# Side-chain requirements for a minibinder against HigA

The site considered here on the killer suppression protein HigA from Parasutterella poses a problem of mixed chemistry. Nonpolar side chains lie among charged residues and loops whose backbone groups can hydrogen-bond to water. A binder has to fit this uneven surface while compensating for the water it displaces.

Target sequence: MQVEYATVYLEQLCTDQRRAQAELGQHCARKLYTYLDSLKDAPSMEDVPPLGHLHVLTGDRAGQMAFKLDKKMRLVFSVRLPETGVCGLKEREKLVTIICVEYIGNYHD

The starting design is a helical minibinder of 78 residues: SESKEEKIAEALLKEAEELIKKIKSTNDEEEIKKYRQEFYIFMFLVINFVKKHGLEELMKKVEEIIKTVQEIFDKEDD

Co-folded model of the target and the binder:
């Protein structure tokens, strides 16, 4: 899938593994890059393997999704639907081909 | 009186309940992981639909369903 980034800082974390290690620690950085590679390799959300305890967020980030990097650390991203996305519900996962990284850090979900 | 959007959201929530039943009906860890991911991707679509149309009462119900299922999955992770 196409991966976009909400800020330059998030892009730097997701494209410079040494910076991710320095900012997040070696364990969280390794998981971050494993999950990012899985997202980039998948043609659509249907093709994402069930890793990293993928879940949907509520409250202030309602409708965004997250992977667990650590007990407290999350990779938070939004999913872009087509503006004409009035397809059948069973095919909705195939319509998701672009994600945007929204937040990486401690998050209480 | 229910709007068209409210009827659509209620039908989507009923489909979400069927996924929950599938999760509860299996002991296969790989099936549970598959249904869990399918459920969260589906609920992402539901919550965004409800949010787009300003269906505040249904938003509360959607968030409660998500929290209930997250508690089930957290127990399995422990």
């Amino acid at each position: 899938m196409q991966v976009e980034y909400a800020t330059v800082y998030l892009e730097q974390l997701c494209t410079d593994q040494r910076r991710a290690q320095a900012e997040l620690g070696q364990h969280c950085a390794r998981k971050l890059y494993t999950y990012l590679d899985s997202l980039k390799d998948a043609p659509s959300m249907e093709d994402v393997p069930p890793l990293g305890h993928l879940h949907v967020l509520t409250g202030d980030r309602a409708g965004q999704m997250a992977f667990k990097l650590d007990k407290k650390m999350r990779l938070v991203f939004s999913v872009r639907l087509p503006e004409t996305g009035v397809c059948g519900l069973k095919e909705r996962e195939k319509l998701v081909t672009i994600i945007c990284v929204e937040y990486i850090g401690n998050y209480h979900d | 009186s229910e709007s068209k959007e409210e009827k659509i959201a209620e039908a989507l929530l009923k489909e979400a309940e069927e996924l929950i039943k599938k999760i509860k009906s299996t002991n296969d860890e790989e099936e549970i992981k598959k249904y869990r991911q399918e459920f969260y991707i589906f609920m992402f679509l539901v919550i965004n639909f409800v949010k787009k149309h300003g269906l505040e009462e249904l938003m509360k119900k959607v968030e409660e369903i998500i929290k209930t299922v997250q508690e089930i999955f957290d127990k399995e992770d422990d």

All structures and outcomes described here are computed predictions, and none comes from a binding measurement. Each variant is made from the running best, initially the starting design, and compared with it. Edits always refer to binder residues.

## The faces of the binder helices

The first variant combines L12V in helix 1 with L45R in helix 2. The starting design cannot be placed reliably on HigA, so none of its residues has assignable contacts. Predicted binding moves downward, and the placement stays uncertain. Shortening one leucine and replacing another with a charge may remove useful nonpolar surface.

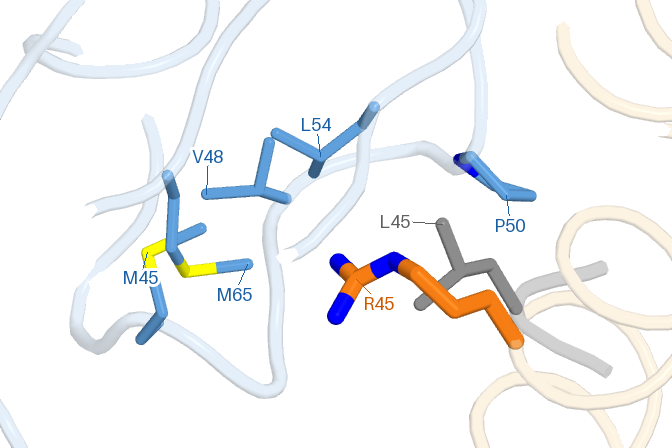
L45R near target M45, V48, P50, L54 and M65, with the old binder laid onto the new pose, the old side chain gray, the new one orange and target residues blue. These views use one predicted model apiece and draw its polar contacts as dashes; the description keeps to bonds found in a majority of the models.

R36H and F42Y, both in helix 2, exchange an arginine for an imidazole side chain and add a hydroxyl to an aromatic ring. The pair is likely neutral for binding relative to the running best. No defined binding mode emerges, and neither edit is kept.

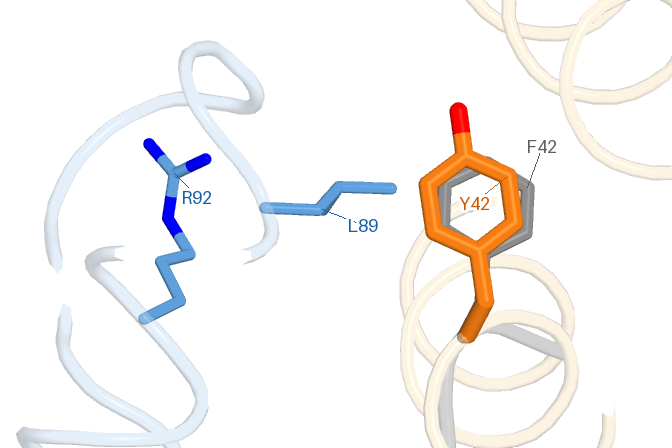
F42Y with target L89 and R92.

Y40R replaces an aromatic ring on helix 2 with a flexible, positively charged chain. The prediction classes this variant as affinity-reducing. The loss belongs to this single edit, although without a dependable pose no contact can explain it.

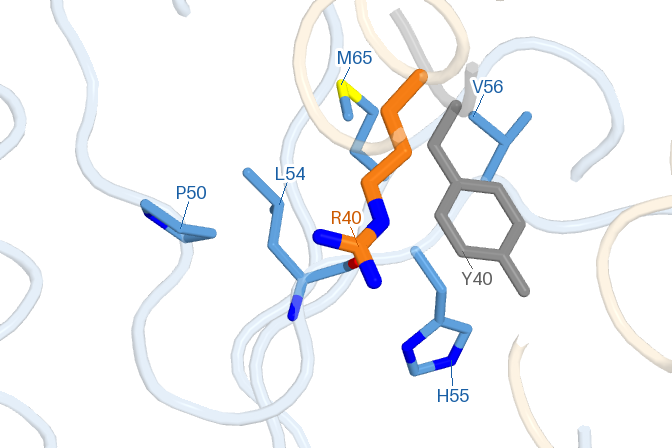
Y40R with target P50, L54, H55, V56 and M65.

I41D and I66N turn isoleucines in helices 2 and 3 into short polar residues. Bearing both, the binder is predicted to bind less strongly. Its position remains unresolved, but aspartate and asparagine are costly to bury and form helices poorly, and either property could matter.

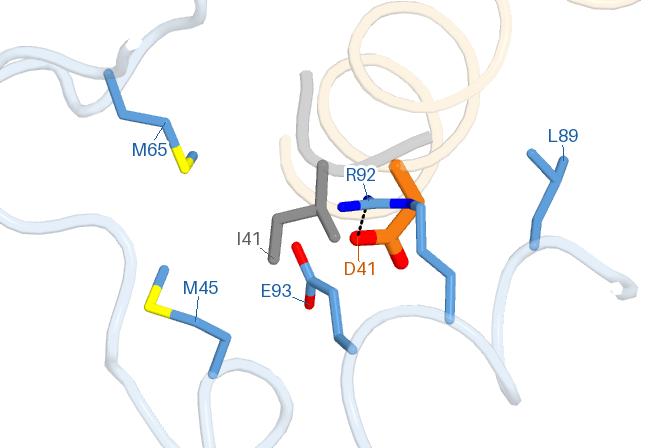
I41D with target M45, M65, L89, R92 and E93.

K33E reverses a charge on helix 2, while I47M makes a nonpolar side chain on the same helix more flexible. Incorporating them is expected to leave affinity about the same. The binder still has no settled position, and the edits are dropped.

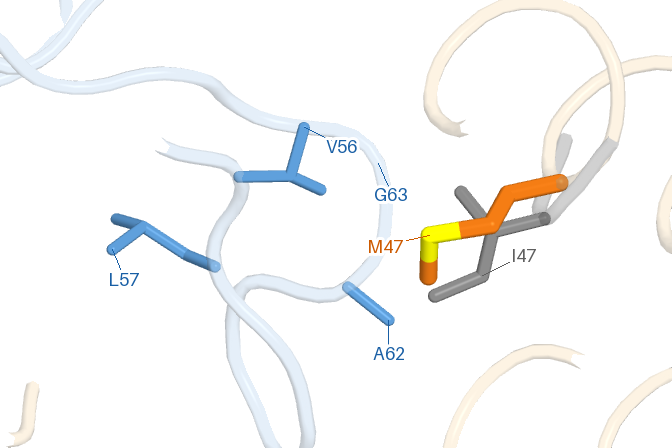
I47M with target V56, L57, A62 and G63.

E15Y puts an aromatic ring on helix 1, and I47S makes position 47 small and polar. The direction of computed binding is downward, again without a trustworthy pose. Serine may sacrifice nonpolar surface that methionine preserves, though E15Y could equally be responsible.

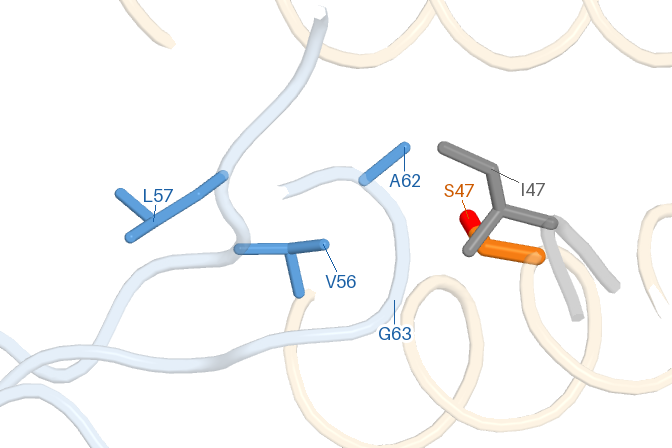
I47S with target V56, L57, A62 and G63.

I41H and M43V introduce a polar ring and a short branched side chain into helix 2. Together they are likely detrimental to binding, and contacts remain unassignable. Both polar replacements of I41 accompany a loss, which suggests a nonpolar preference, although neither is tested alone.

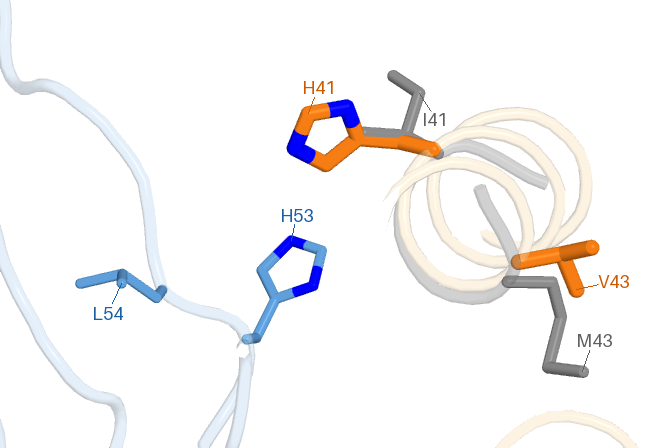
I41H and M43V with target H53 and L54, the old binder laid onto the new pose.

## The target surfaces around V56 and L89

F42Y is next paired with I66V, which shortens a helix 3 side chain by one carbon, still in the unplaced starting design. This variant is classed as strongly affinity-enhancing in the prediction and becomes the running best. The binder now takes a defined position, with Y42 against target L89 and K90, and V66 against target V56 and T58. The two helices plausibly fit separate patches at once. Because F42Y brings no gain alongside R36H, it is tempting to credit I66V, but no variant isolates it.

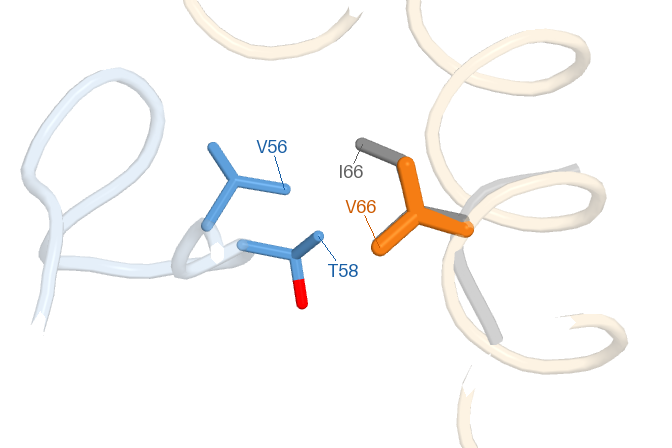
I66V with target V56 and T58.

F44A removes a helix 2 ring that rests against target V56, M65, V79 and V96. With this substitution the binder is modelled to bind more strongly, and the edit is carried forward. A44 retains target V56 and M65, while Y40 gains target V56 and Y42 gains target E93, although K52 loses its salt bridge to target E83. A methyl group probably lets the helix settle more comfortably, so a side chain that touches more of the target need not fit it better.

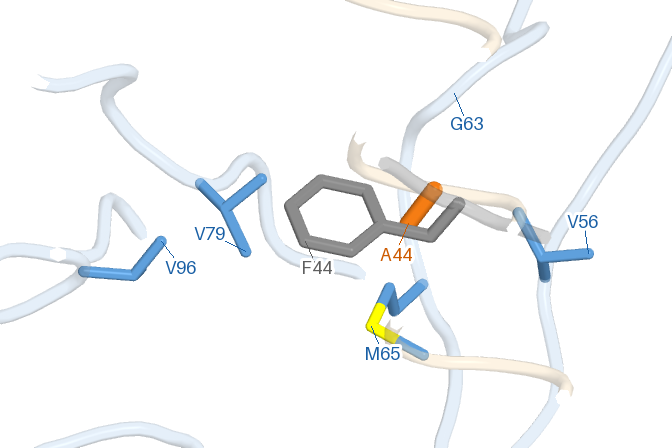
F44A with target V56, G63, M65, V79 and V96.

L12K alters a leucine lying against target L89 and R92. It comes with E63L in helix 3, where the glutamate touches target T58 and hydrogen-bonds to the backbone of target G59. Incorporating both is predicted to change affinity little, and they are not retained. K12 only grazes target V86, L63 keeps target T58 without the hydrogen bond, and L45 shifts from target R92 and E93 to V96. The lost contacts may be dispensable or offset by this repacking.

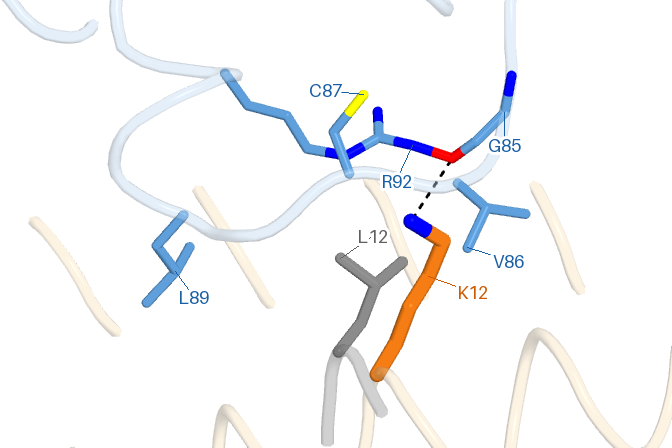
L12K with target G85, V86, C87, L89 and R92.

Y40F takes the hydroxyl from a ring touching target H55 and V56. N48T replaces a helix 2 amide that hydrogen-bonds to the target G63 backbone and meets target L81. Predicted binding moves in neither direction, so the running best stands. F40 keeps both partners of the tyrosine, whereas T48 keeps only target L81. Neither the hydroxyl nor that hydrogen bond appears essential, though packing changes elsewhere on helix 2 could compensate.

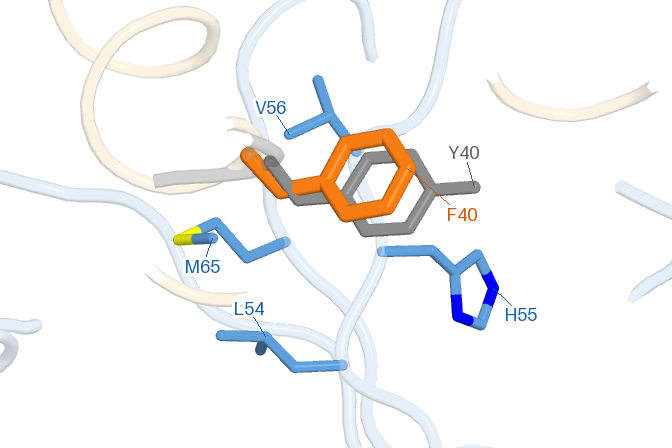
Y40F with target L54, H55, V56 and M65.

Y40H changes the same tyrosine beside target H55 and V56, and K67L replaces a helix 3 lysine lying on target T58. The pair is likely beneficial for binding and joins the running best. H40 stays against target H55 and hydrogen-bonds to the backbone of target V56, while L67 still meets target T58. The imidazole may satisfy a strand backbone group that the larger rings only cover, and leucine offers packing without a charge to desolvate. Either could supply the gain.

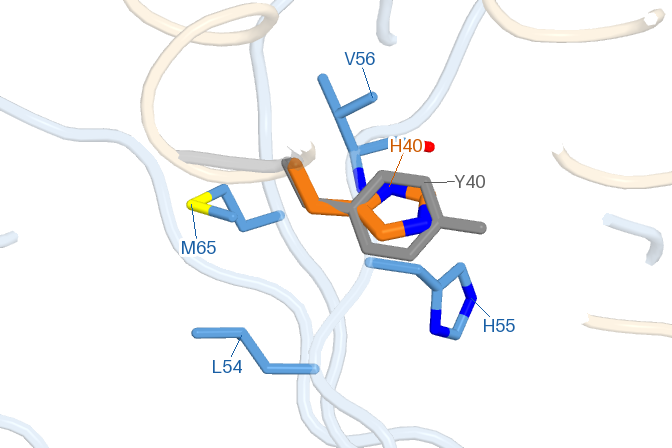
Y40H with target L54, H55, V56 and M65.

## The middle of helix 2

Y42F removes the hydroxyl from the ring on target L89 and K90, and A44K replaces the methyl group on target V56 and M65. The computed classification is severely affinity-reducing, and the binder no longer has a reliable placement. Forcing a long, charged side chain onto a close nonpolar patch is the likelier cause, but the hydroxyl may also count.

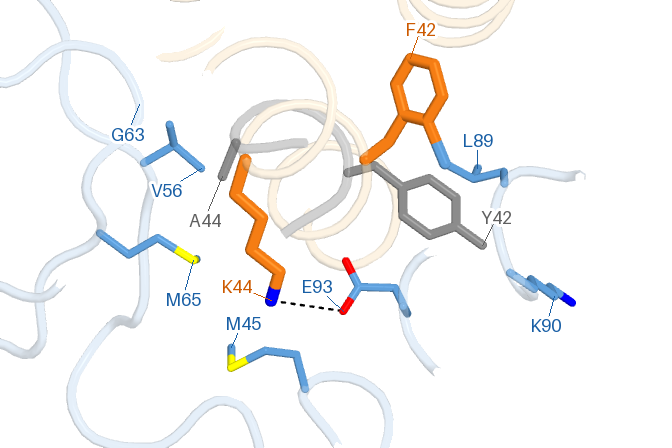
A44K and Y42F with target M45, V56, G63, M65, L89, K90 and E93.

L12F enlarges a residue touching target G88, L89 and R92, while A44G deletes the methyl group facing target V56 and M65. Carrying these edits, the binder is expected to bind less strongly. F12 retains only target R92, G44 makes just glancing contact, and I41 loses target M65. Glycine may leave a gap and loosen the helix, although poorer packing at position 12 is another explanation.

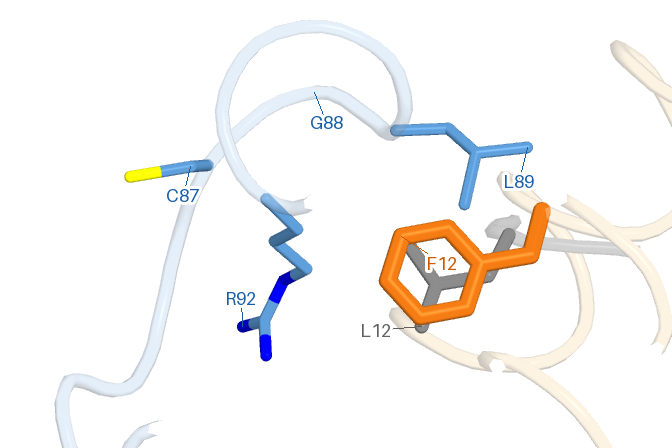
L12F with target C87, G88, L89 and R92.

M43Q puts an amide in place of a methionine that only brushes target V56. Incorporating it is predicted to reduce affinity. Q43 is just as marginal a contact, while H40 gains packing on target V56 and L67 loses target T58. These shifts explain little. Methionine may instead support the packing between the binder's own helices.

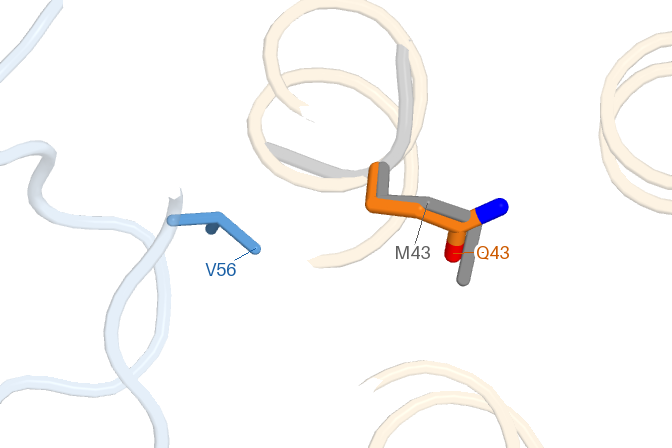
M43Q with target V56.

## The target loops and the adjoining strand

K52E reverses the charge of a helix 2 lysine that, in the current running best, again forms a salt bridge with target E83. Modelled binding shows no clear movement, and lysine is retained. E52 loses the bridge and only skims target L81, while N48 gains packing on target G63. The ion pair seems to contribute little, as is common where water competes for both charges.

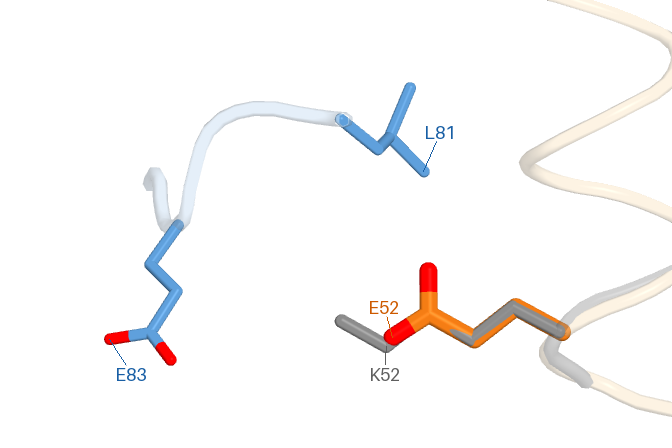
K52E with target L81 and E83.

Q37P removes a helix 2 glutamine that hydrogen-bonds to the backbone of target V48 and P49 and lies against target P50 and L54. The edit is likely neutral for binding and is not kept. P37 touches only target P50, H40 picks up target L54, N48 picks up target G63, and L67 leaves target T58. New packing may offset the lost hydrogen bonds, and proline may be tolerable because it sits early in the helix.

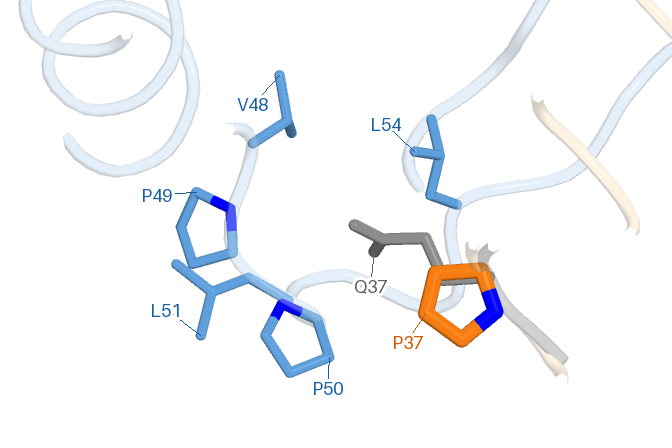
Q37P with target V48, P49, P50, L51 and L54.

A44I adds branched bulk over target V56 and M65, and Q70E replaces a helix 3 amide that hydrogen-bonds to the target V56 backbone. The prediction classes the variant as sharply affinity-reducing. I44 additionally reaches target G63 and Q64, but E70 has no persistent partner. Elsewhere, I41 loses target M65, I47 trades target G63 for V56, and E15 loses its hydrogen bond to the target L89 backbone. Isoleucine may wedge the helix out of position, and a carboxylate cannot donate a hydrogen bond as glutamine can. The two effects cannot be separated.

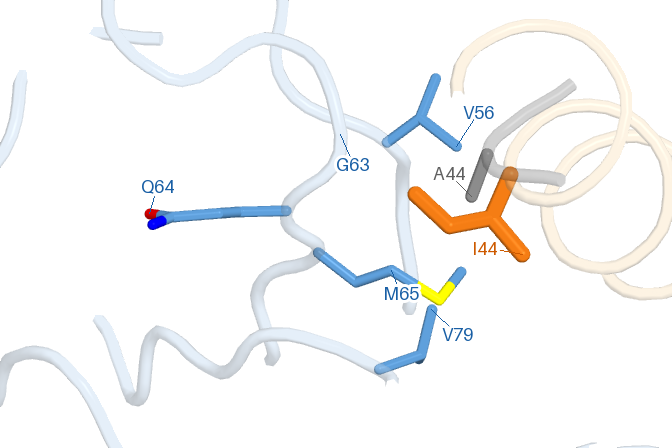
A44I with target V56, G63, Q64, M65 and V79.

I47R places a charge where isoleucine rests against target loop residues A62 and G63. Bearing this edit, the binder is predicted to bind far less strongly, and its pose becomes undefined. The loop probably needs a nonpolar partner and leaves little room for a hydrated guanidinium group. This agrees with the neutral methionine variant and the poorer serine variant, though both carry second edits.

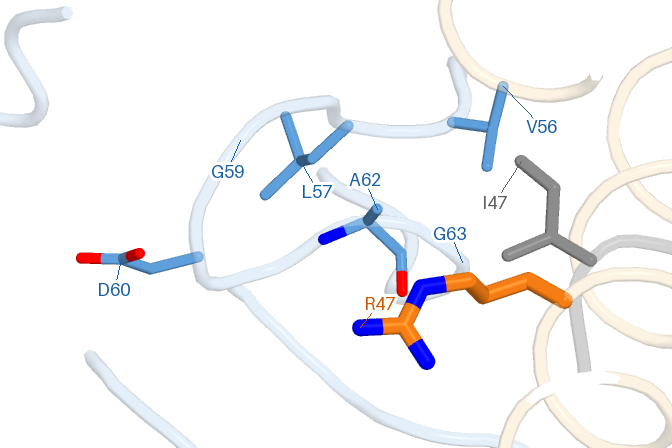
I47R with target V56, L57, G59, D60, A62 and G63.

## The interface as a whole

The best design overall carries Y40H, F42Y, F44A, I66V and K67L. Its predicted binding is far better than that of the starting design, and its interface is modelled with confidence.

Final sequence: SESKEEKIAEALLKEAEELIKKIKSTNDEEEIKKYRQEFHIYMALVINFVKKHGLEELMKKVEEIVLTVQEIFDKEDD

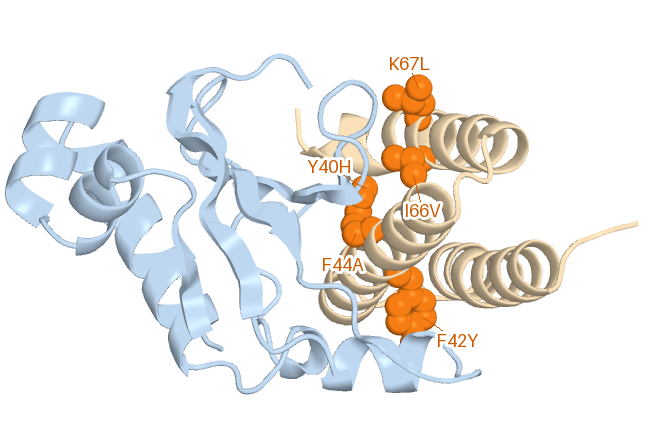
The final complex, with the target pale blue, the binder pale orange and side chains that differ from the start as orange spheres.

The predictions favor a binder whose second helix lays a compact, largely nonpolar face across target V56, M65 and L89. The clearest preferences, each supported by a single edit, are alanine over phenylalanine at binder position 44, isoleucine over arginine at 47, and methionine over glutamine at 43. Binder I41, L45 and V46 extend this face, and L12 and E15 from helix 1 meet the target around L89.

Paired edits further favor tyrosine at binder position 42 with valine at 66, and histidine at 40 with leucine at 67. This arrangement covers target T58 with aliphatic side chains, while binder H40 and Q70 hydrogen-bond to the target V56 backbone. The polar contacts of binder positions 37, 48, 52 and 63 appear more replaceable.

The predictions argue against arginine at binder positions 40 and 47. Less certainly, because other edits accompany them, they also disfavor polar residues at 41, arginine at 45, glutamate at 70, and lysine, isoleucine or glycine at 44.